Client: The target is the iron-sulfur cluster biosynthesis protein: MLTLTDNATAIVSTLVSRQTEAPDAGLRIHSTATPDADGGARLAVLVTADPEPQDQVVEVSGTRLFLDEEAATALDDKVLDAGVDEEGAVSFAVMPQAQVA

The starting nanobody is: QVQLVESGGGLVQAGGSLRLSCAASESLSRFHAMGWFRQAPGPEREFVATINLFGGSTYYRNSVKGRFTISRDNAKNTVYLQMNNMKPEDTAVYYCAALPRLPGYEFSDKYYWGQGTQVTVSS

Predicted starting complex, target first:
Amino acid sequence: MLTLTDNATAIVSTLVSRQTEAPDAGLRIHSTATPDADGGARLAVLVTADPEPQDQVVEVSGTRLFLDEEAATALDDKVLDAGVDEEGAVSFAVMPQAQVA
Amino acid sequence: QVQLVESGGGLVQAGGSLRLSCAASESLSRFHAMGWFRQAPGPEREFVATINLFGGSTYYRNSVKGRFTISRDNAKNTVYLQMNNMKPEDTAVYYCAALPRLPGYEFSDKYYWGQGTQVTVSS
Repeated sequence: MLTLTDNATAIVSTLVSRQTEAPDAGLRIHSTATPDADGGARLAVLVTADPEPQDQVVEVSGTRLFLDEEAATALDDKVLDAGVDEEGAVSFAVMPQAQVA
Repeated sequence: QVQLVESGGGLVQAGGSLRLSCAASESLSRFHAMGWFRQAPGPEREFVATINLFGGSTYYRNSVKGRFTISRDNAKNTVYLQMNNMKPEDTAVYYCAALPRLPGYEFSDKYYWGQGTQVTVSS
């Protein structure tokens, strides 16, 4: 199960509300056409009103996420984190979950 | 290419303390987060701790909460792991890891890794 840090929840909510008033809008995370040289996933983020037909739709802490197939695989059992620098630029990152049963 | 150099490993008795350092070849502002993983003989690398390099939020593996503290010194481009009340099960090679910041609302699931430093806790 994908989870969000408090930082990520706040930042995603702000991004979605500032870009659209659509009630079902969310953050789409999808693979890019250019994977990393090491074979890892390179993912991109955008705000959208609707998921694509094959997206996995996840709601975490009131935040809607739309994950394409590669993103769903790469982010499974991960934590999404976010930060904003002094110029307002947003950064996203994926981290391992801190809690191990 | 980013270089991460760990130091501070060694032998410690159970209940003792060590502090690991990870010096980055670039400013920490170039990264989203940095952290520590460890690998005992045989098993996969396991997560230990991370620090978000924007606001300093920290995350820990449950088995180390209350014993380990991750911190940073931006002026030295260095992240630290203070390990207290160490136990034999903490014995491992400890690896520093860094998550890059990518432009254009992109991110990767690949970390930069250091070479590792051995930590051995004797009973």

Consultant: All structures and binding changes here are computed predictions, not measurements.

Client: The first step is D109N in the binder's CDR3, numbering each chain sequentially. How does it fare?

Consultant: D109N is computed to be unfavorable. The neutral amide keeps the aspartate's hydrogen bonds to the backbone of target A41, while binder K110 loses contact with target G40. That small difference offers no clear explanation.

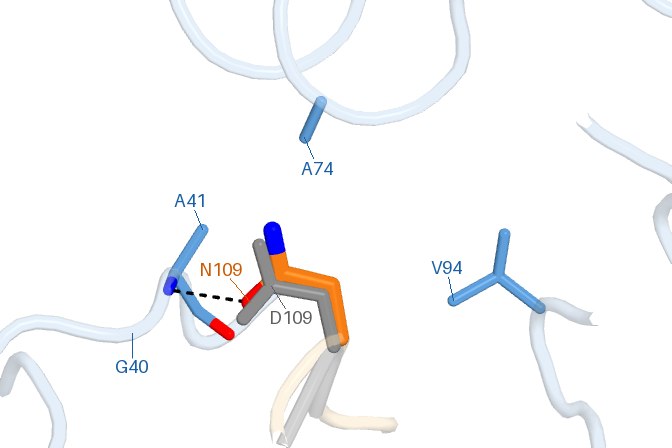
D109N near target G40, A41, A74 and V94, with the old side chain gray, the new one orange and target residues blue. Dashes in these pictures mark polar contacts in a single prediction; a bond that most other predictions lack is treated as absent in the text.

Client: What about L99Q, also in CDR3?

Consultant: L99Q scores below the parent, still the starting design. Leucine rests against target A93, whereas glutamine hydrogen-bonds to the backbone of target V94. The polar bond probably fails to repay the lost hydrophobic contact.

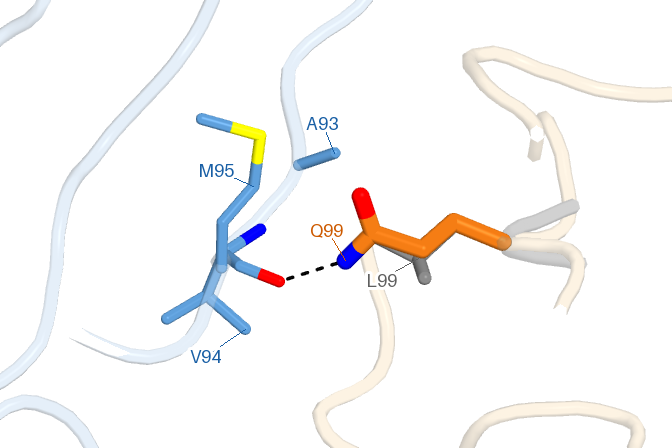
L99Q beside target A93, V94 and M95.

Client: And A33S in CDR1 with S57N in CDR2?

Consultant: The pair is a predicted loss. Position 33 only grazes target M95 either way, while N57 gives up serine's hydrogen bond to target N7. That bond may matter, but neither mutation is tested alone.

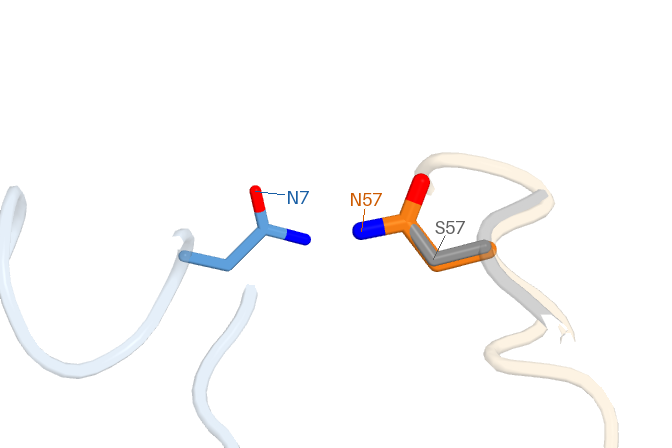
S57N beside target N7.

Client: What does Y105L do in CDR3?

Consultant: Y105L is predicted to be beneficial and enters the parent. Leucine retains the backbone hydrogen bond to target V45 and the contact with V90, and also reaches F92, suggesting a better fit against these nonpolar strand residues. Binder Y59 also trades target T5 for V79 and A98, which may contribute.

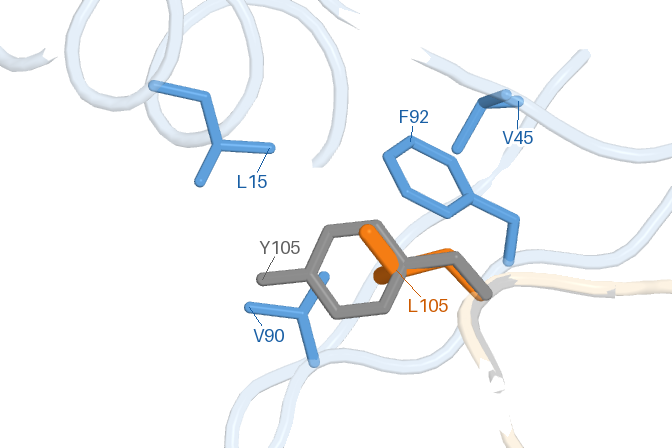
Y105L among target L15, V45, V90 and F92.

Client: How about L105K with F107Y, in the same loop?

Consultant: Together they are inferior by the score. The pose shifts, and K105 leaves target V45, V90 and F92 for D36. F107 nestles in a hydrophobic patch including target I29, L43, L80 and F92, but Y107 meets only A74 and V94 and loses the backbone bond to L43. Added polarity probably suits this surface poorly, though the blame cannot be divided.

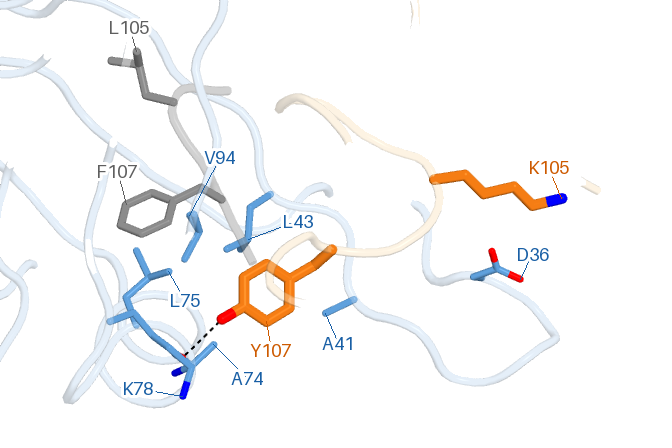
L105K and F107Y, with the old binder laid onto the new pose, near target D36, L43, A74 and V94.

Client: And L102Y in CDR3?

Consultant: L102Y is predicted to be deleterious. Both side chains lie against target R42, but binder N52 loses its bond to the target A82 backbone, and binder Y59 and R101 lose some packing. The bulkier ring may nudge the wider interface.

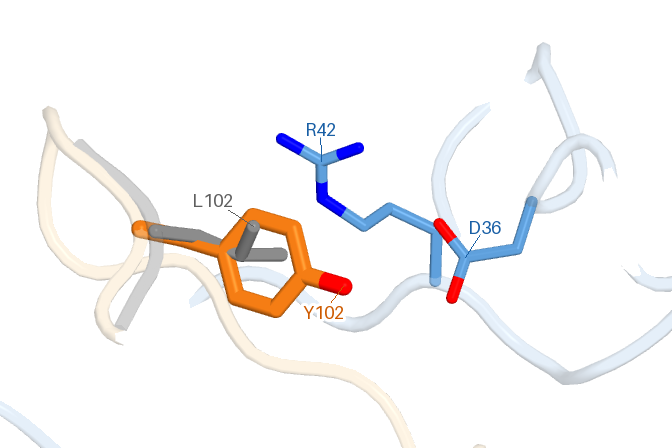
L102Y near target D36 and R42.

Client: What happens with N52S in CDR2?

Consultant: N52S brings a large predicted loss. Asparagine hydrogen-bonds to target D81 and the A82 backbone, while serine hardly reaches D81, presumably because it is too short. Binder Y59 also loses target V79 and A98.

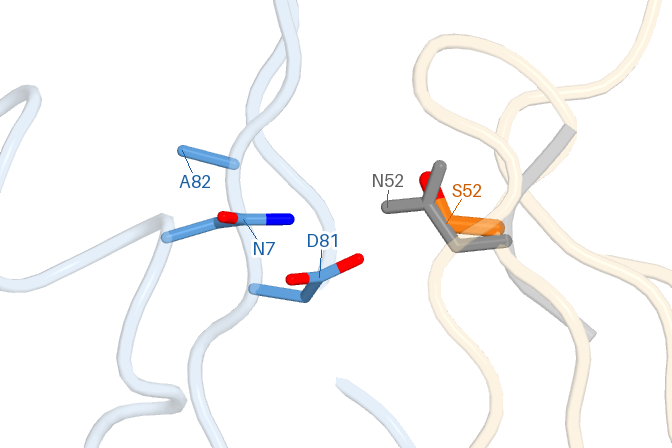
N52S near target N7, D81 and A82.

Client: And nearby F54L?

Consultant: F54L is predicted to be neutral, so the parent keeps phenylalanine. The ring covers target G83, V84, D85 and S91; leucine retains G83 and D85, which may be enough. Binder Y59 moves back from target V79 and A98 to T5.

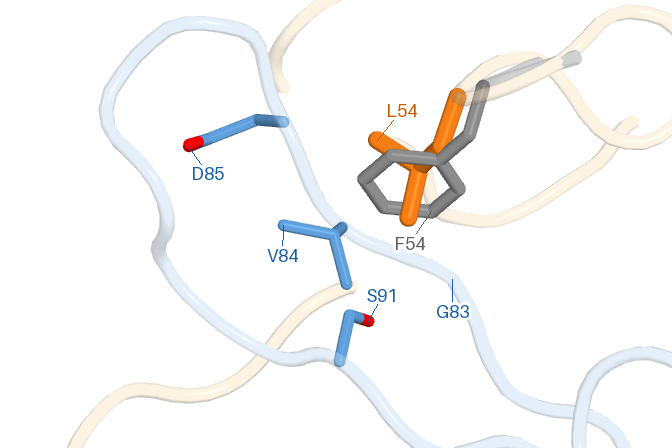
F54L beside target G83, V84, D85 and S91.

Client: Back in CDR3, how does L99I compare?

Consultant: L99I scores above the parent and is carried forward with Y105L. Leucine touches target A93 and M95 in this parent, and isoleucine only M95, so the contacts do not explain the gain. Branching nearer the backbone might steady the loop.

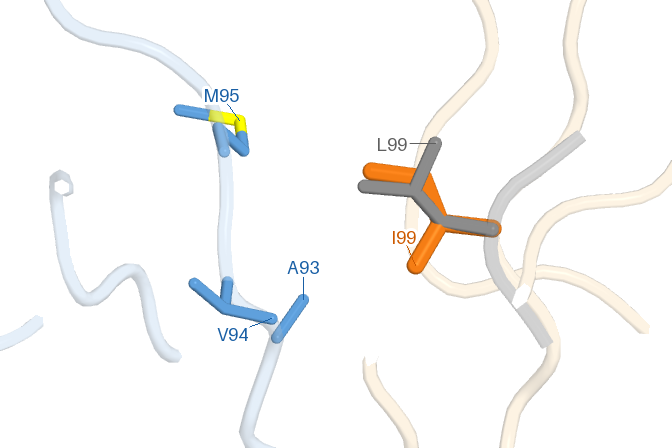
L99I beside target A93, V94 and M95.

Client: What about G104L in that loop?

Consultant: G104L scores level with the parent and is not kept. Neither residue makes lasting contact with the target, so the added side chain apparently has nothing to grip.

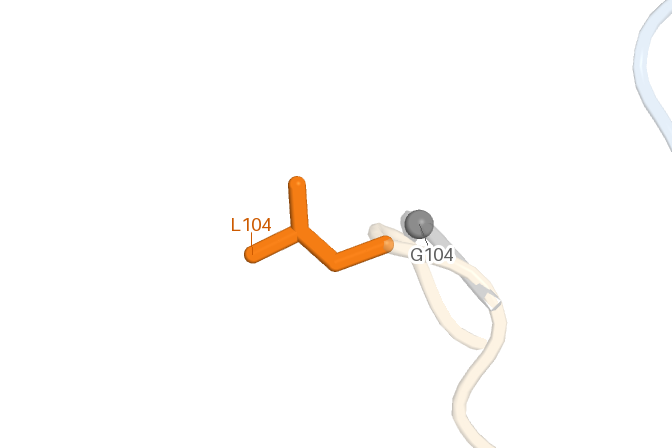
G104L, with no target residue close enough to draw.

Client: And R101T, also in CDR3?

Consultant: R101T is computed to be unfavorable. Arginine forms a salt bridge with target D85, whereas threonine merely brushes target S91. It likely lacks both the reach and the charge this site calls for.

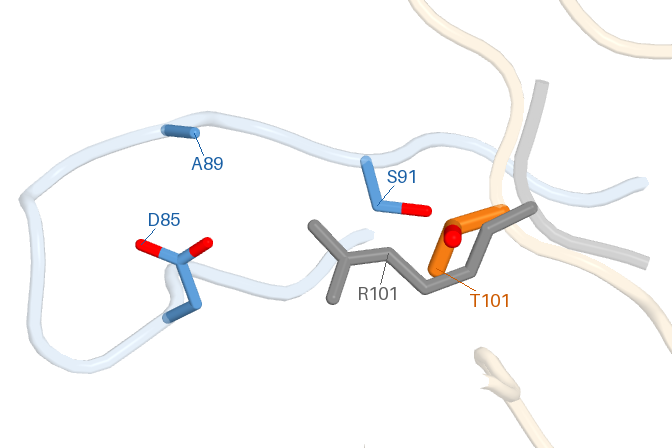
R101T near target D85, A89 and S91.

Client: What does D109W do?

Consultant: D109W scores far below the parent. Tryptophan touches target A41, L43 and A74 but forfeits the hydrogen bonds to the A41 backbone, and binder T50 and I99 both lose target M95. Its bulk seems to disrupt a close polar fit.

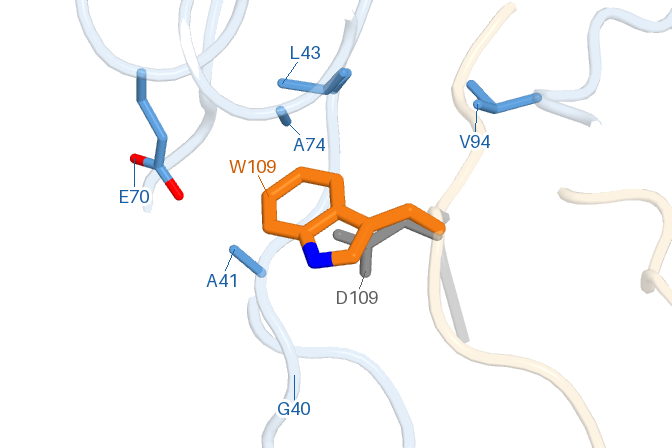
D109W among target G40, A41, L43 and A74.

Client: How about Y111G, toward the end of CDR3?

Consultant: Y111G is predicted to be strongly deleterious. Tyrosine hydrogen-bonds to the backbone of target V94, while glycine makes no stable contact. Binder T50 and Y59 also lose target M95, and binder S57 its bond to target N7, so the ring may brace the surrounding interface.

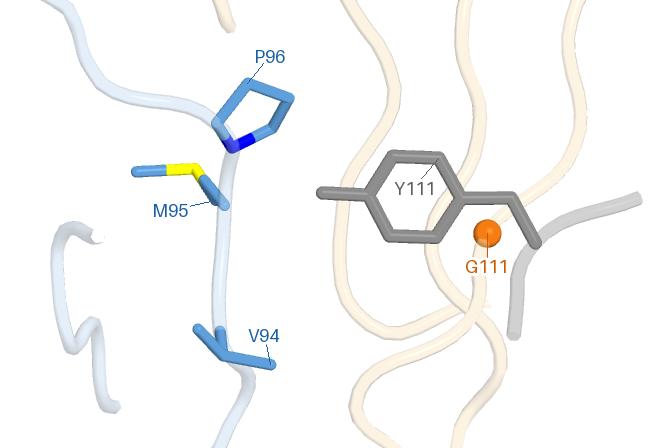
Y111G beside target V94, M95 and P96.

Client: And R101N combined with L102S?

Consultant: This step is a large predicted loss. N101 exchanges the salt bridge with target D85 for a hydrogen bond to S91, while S102 leaves target R42 and only skims S91. Binder L105 and F107 lose some packing too. Either mutation, or both, could account for the size of the drop.

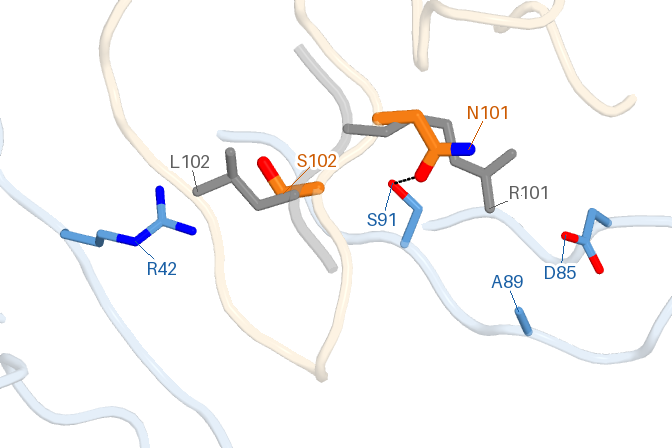
R101N and L102S near target R42, D85, A89 and S91.

Client: What about R101L alone?

Consultant: R101L is far inferior by the score. The salt bridge to target D85 again disappears, leaving a faint contact with S91. Every replacement tried here loses that bridge; leucine may fare especially badly because it is wholly nonpolar in polar surroundings.

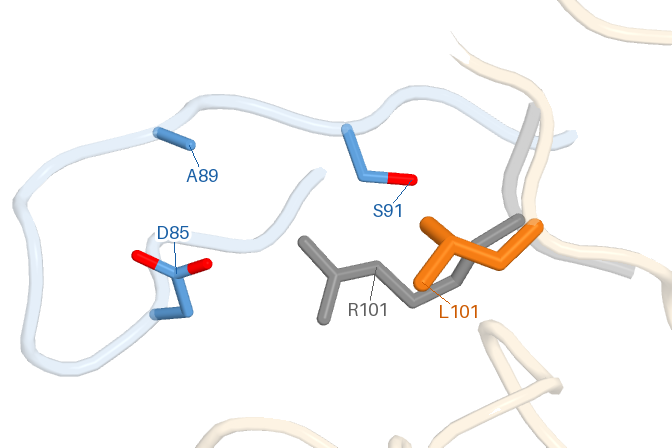
R101L near target D85, A89 and S91.

Client: And S108T with D109N, in CDR3?

Consultant: The combination is computed to be favorable and becomes the parent. T108 keeps serine's hydrogen bond to the target A41 backbone but drops the one to D36. N109 keeps its bonds to target A41 and adds one to the G39 backbone, while binder K110 loses target D38. D109N alone is unfavorable in the starting design, so its effect may depend on T108 or the mutations carried forward. S108T is never isolated, and neither gets sole credit.

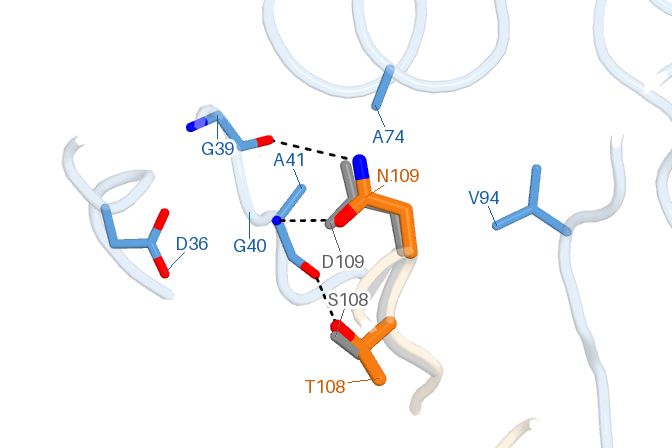
S108T and D109N near target D36, G39, G40 and A41.

Client: Which design is best overall?

Consultant: The one carrying L99I, Y105L, S108T and D109N. It scores far above the start, and its interface is predicted with confidence: QVQLVESGGGLVQAGGSLRLSCAASESLSRFHAMGWFRQAPGPEREFVATINLFGGSTYYRNSVKGRFTISRDNAKNTVYLQMNNMKPEDTAVYYCAAIPRLPGLEFTNKYYWGQGTQVTVSS

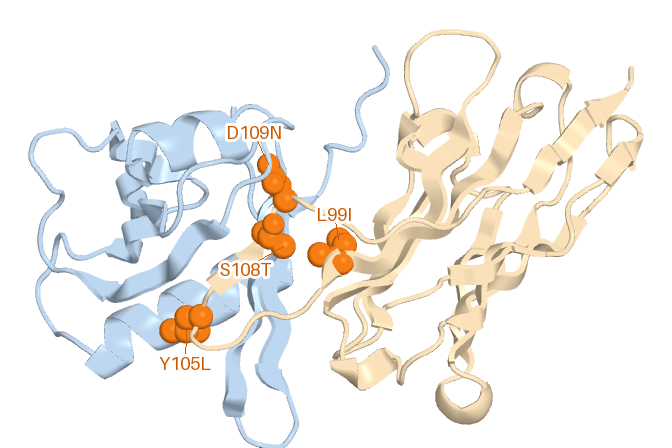
The final complex, with the target pale blue, the binder pale orange and side chains that differ from the start as orange spheres.

Client: So what does this target want from a binder?

Consultant: The predictions favor a CDR3 that bonds to the target's backbone while covering its hydrophobic strands. That means leucine at 105 against target V90 and F92, phenylalanine at 107 in the patch around target L43, and isoleucine at 99 against target M95. Along the target's G39 to A41 loop, they favor compact polar residues, with T108 and N109 together.

They also favor keeping the polar anchors: binder R101 with target D85, binder N52 with target D81 and A82, and binder Y111 with the target V94 backbone. Leucine is the best residue tried at 102, while 54 and 104 tolerate leucine without a predicted gain.

By these predictions, avoid removing the charge at 101, shrinking 52 or 111, placing tryptophan at 109, or adding polarity at 99 or at 105 and 107 together.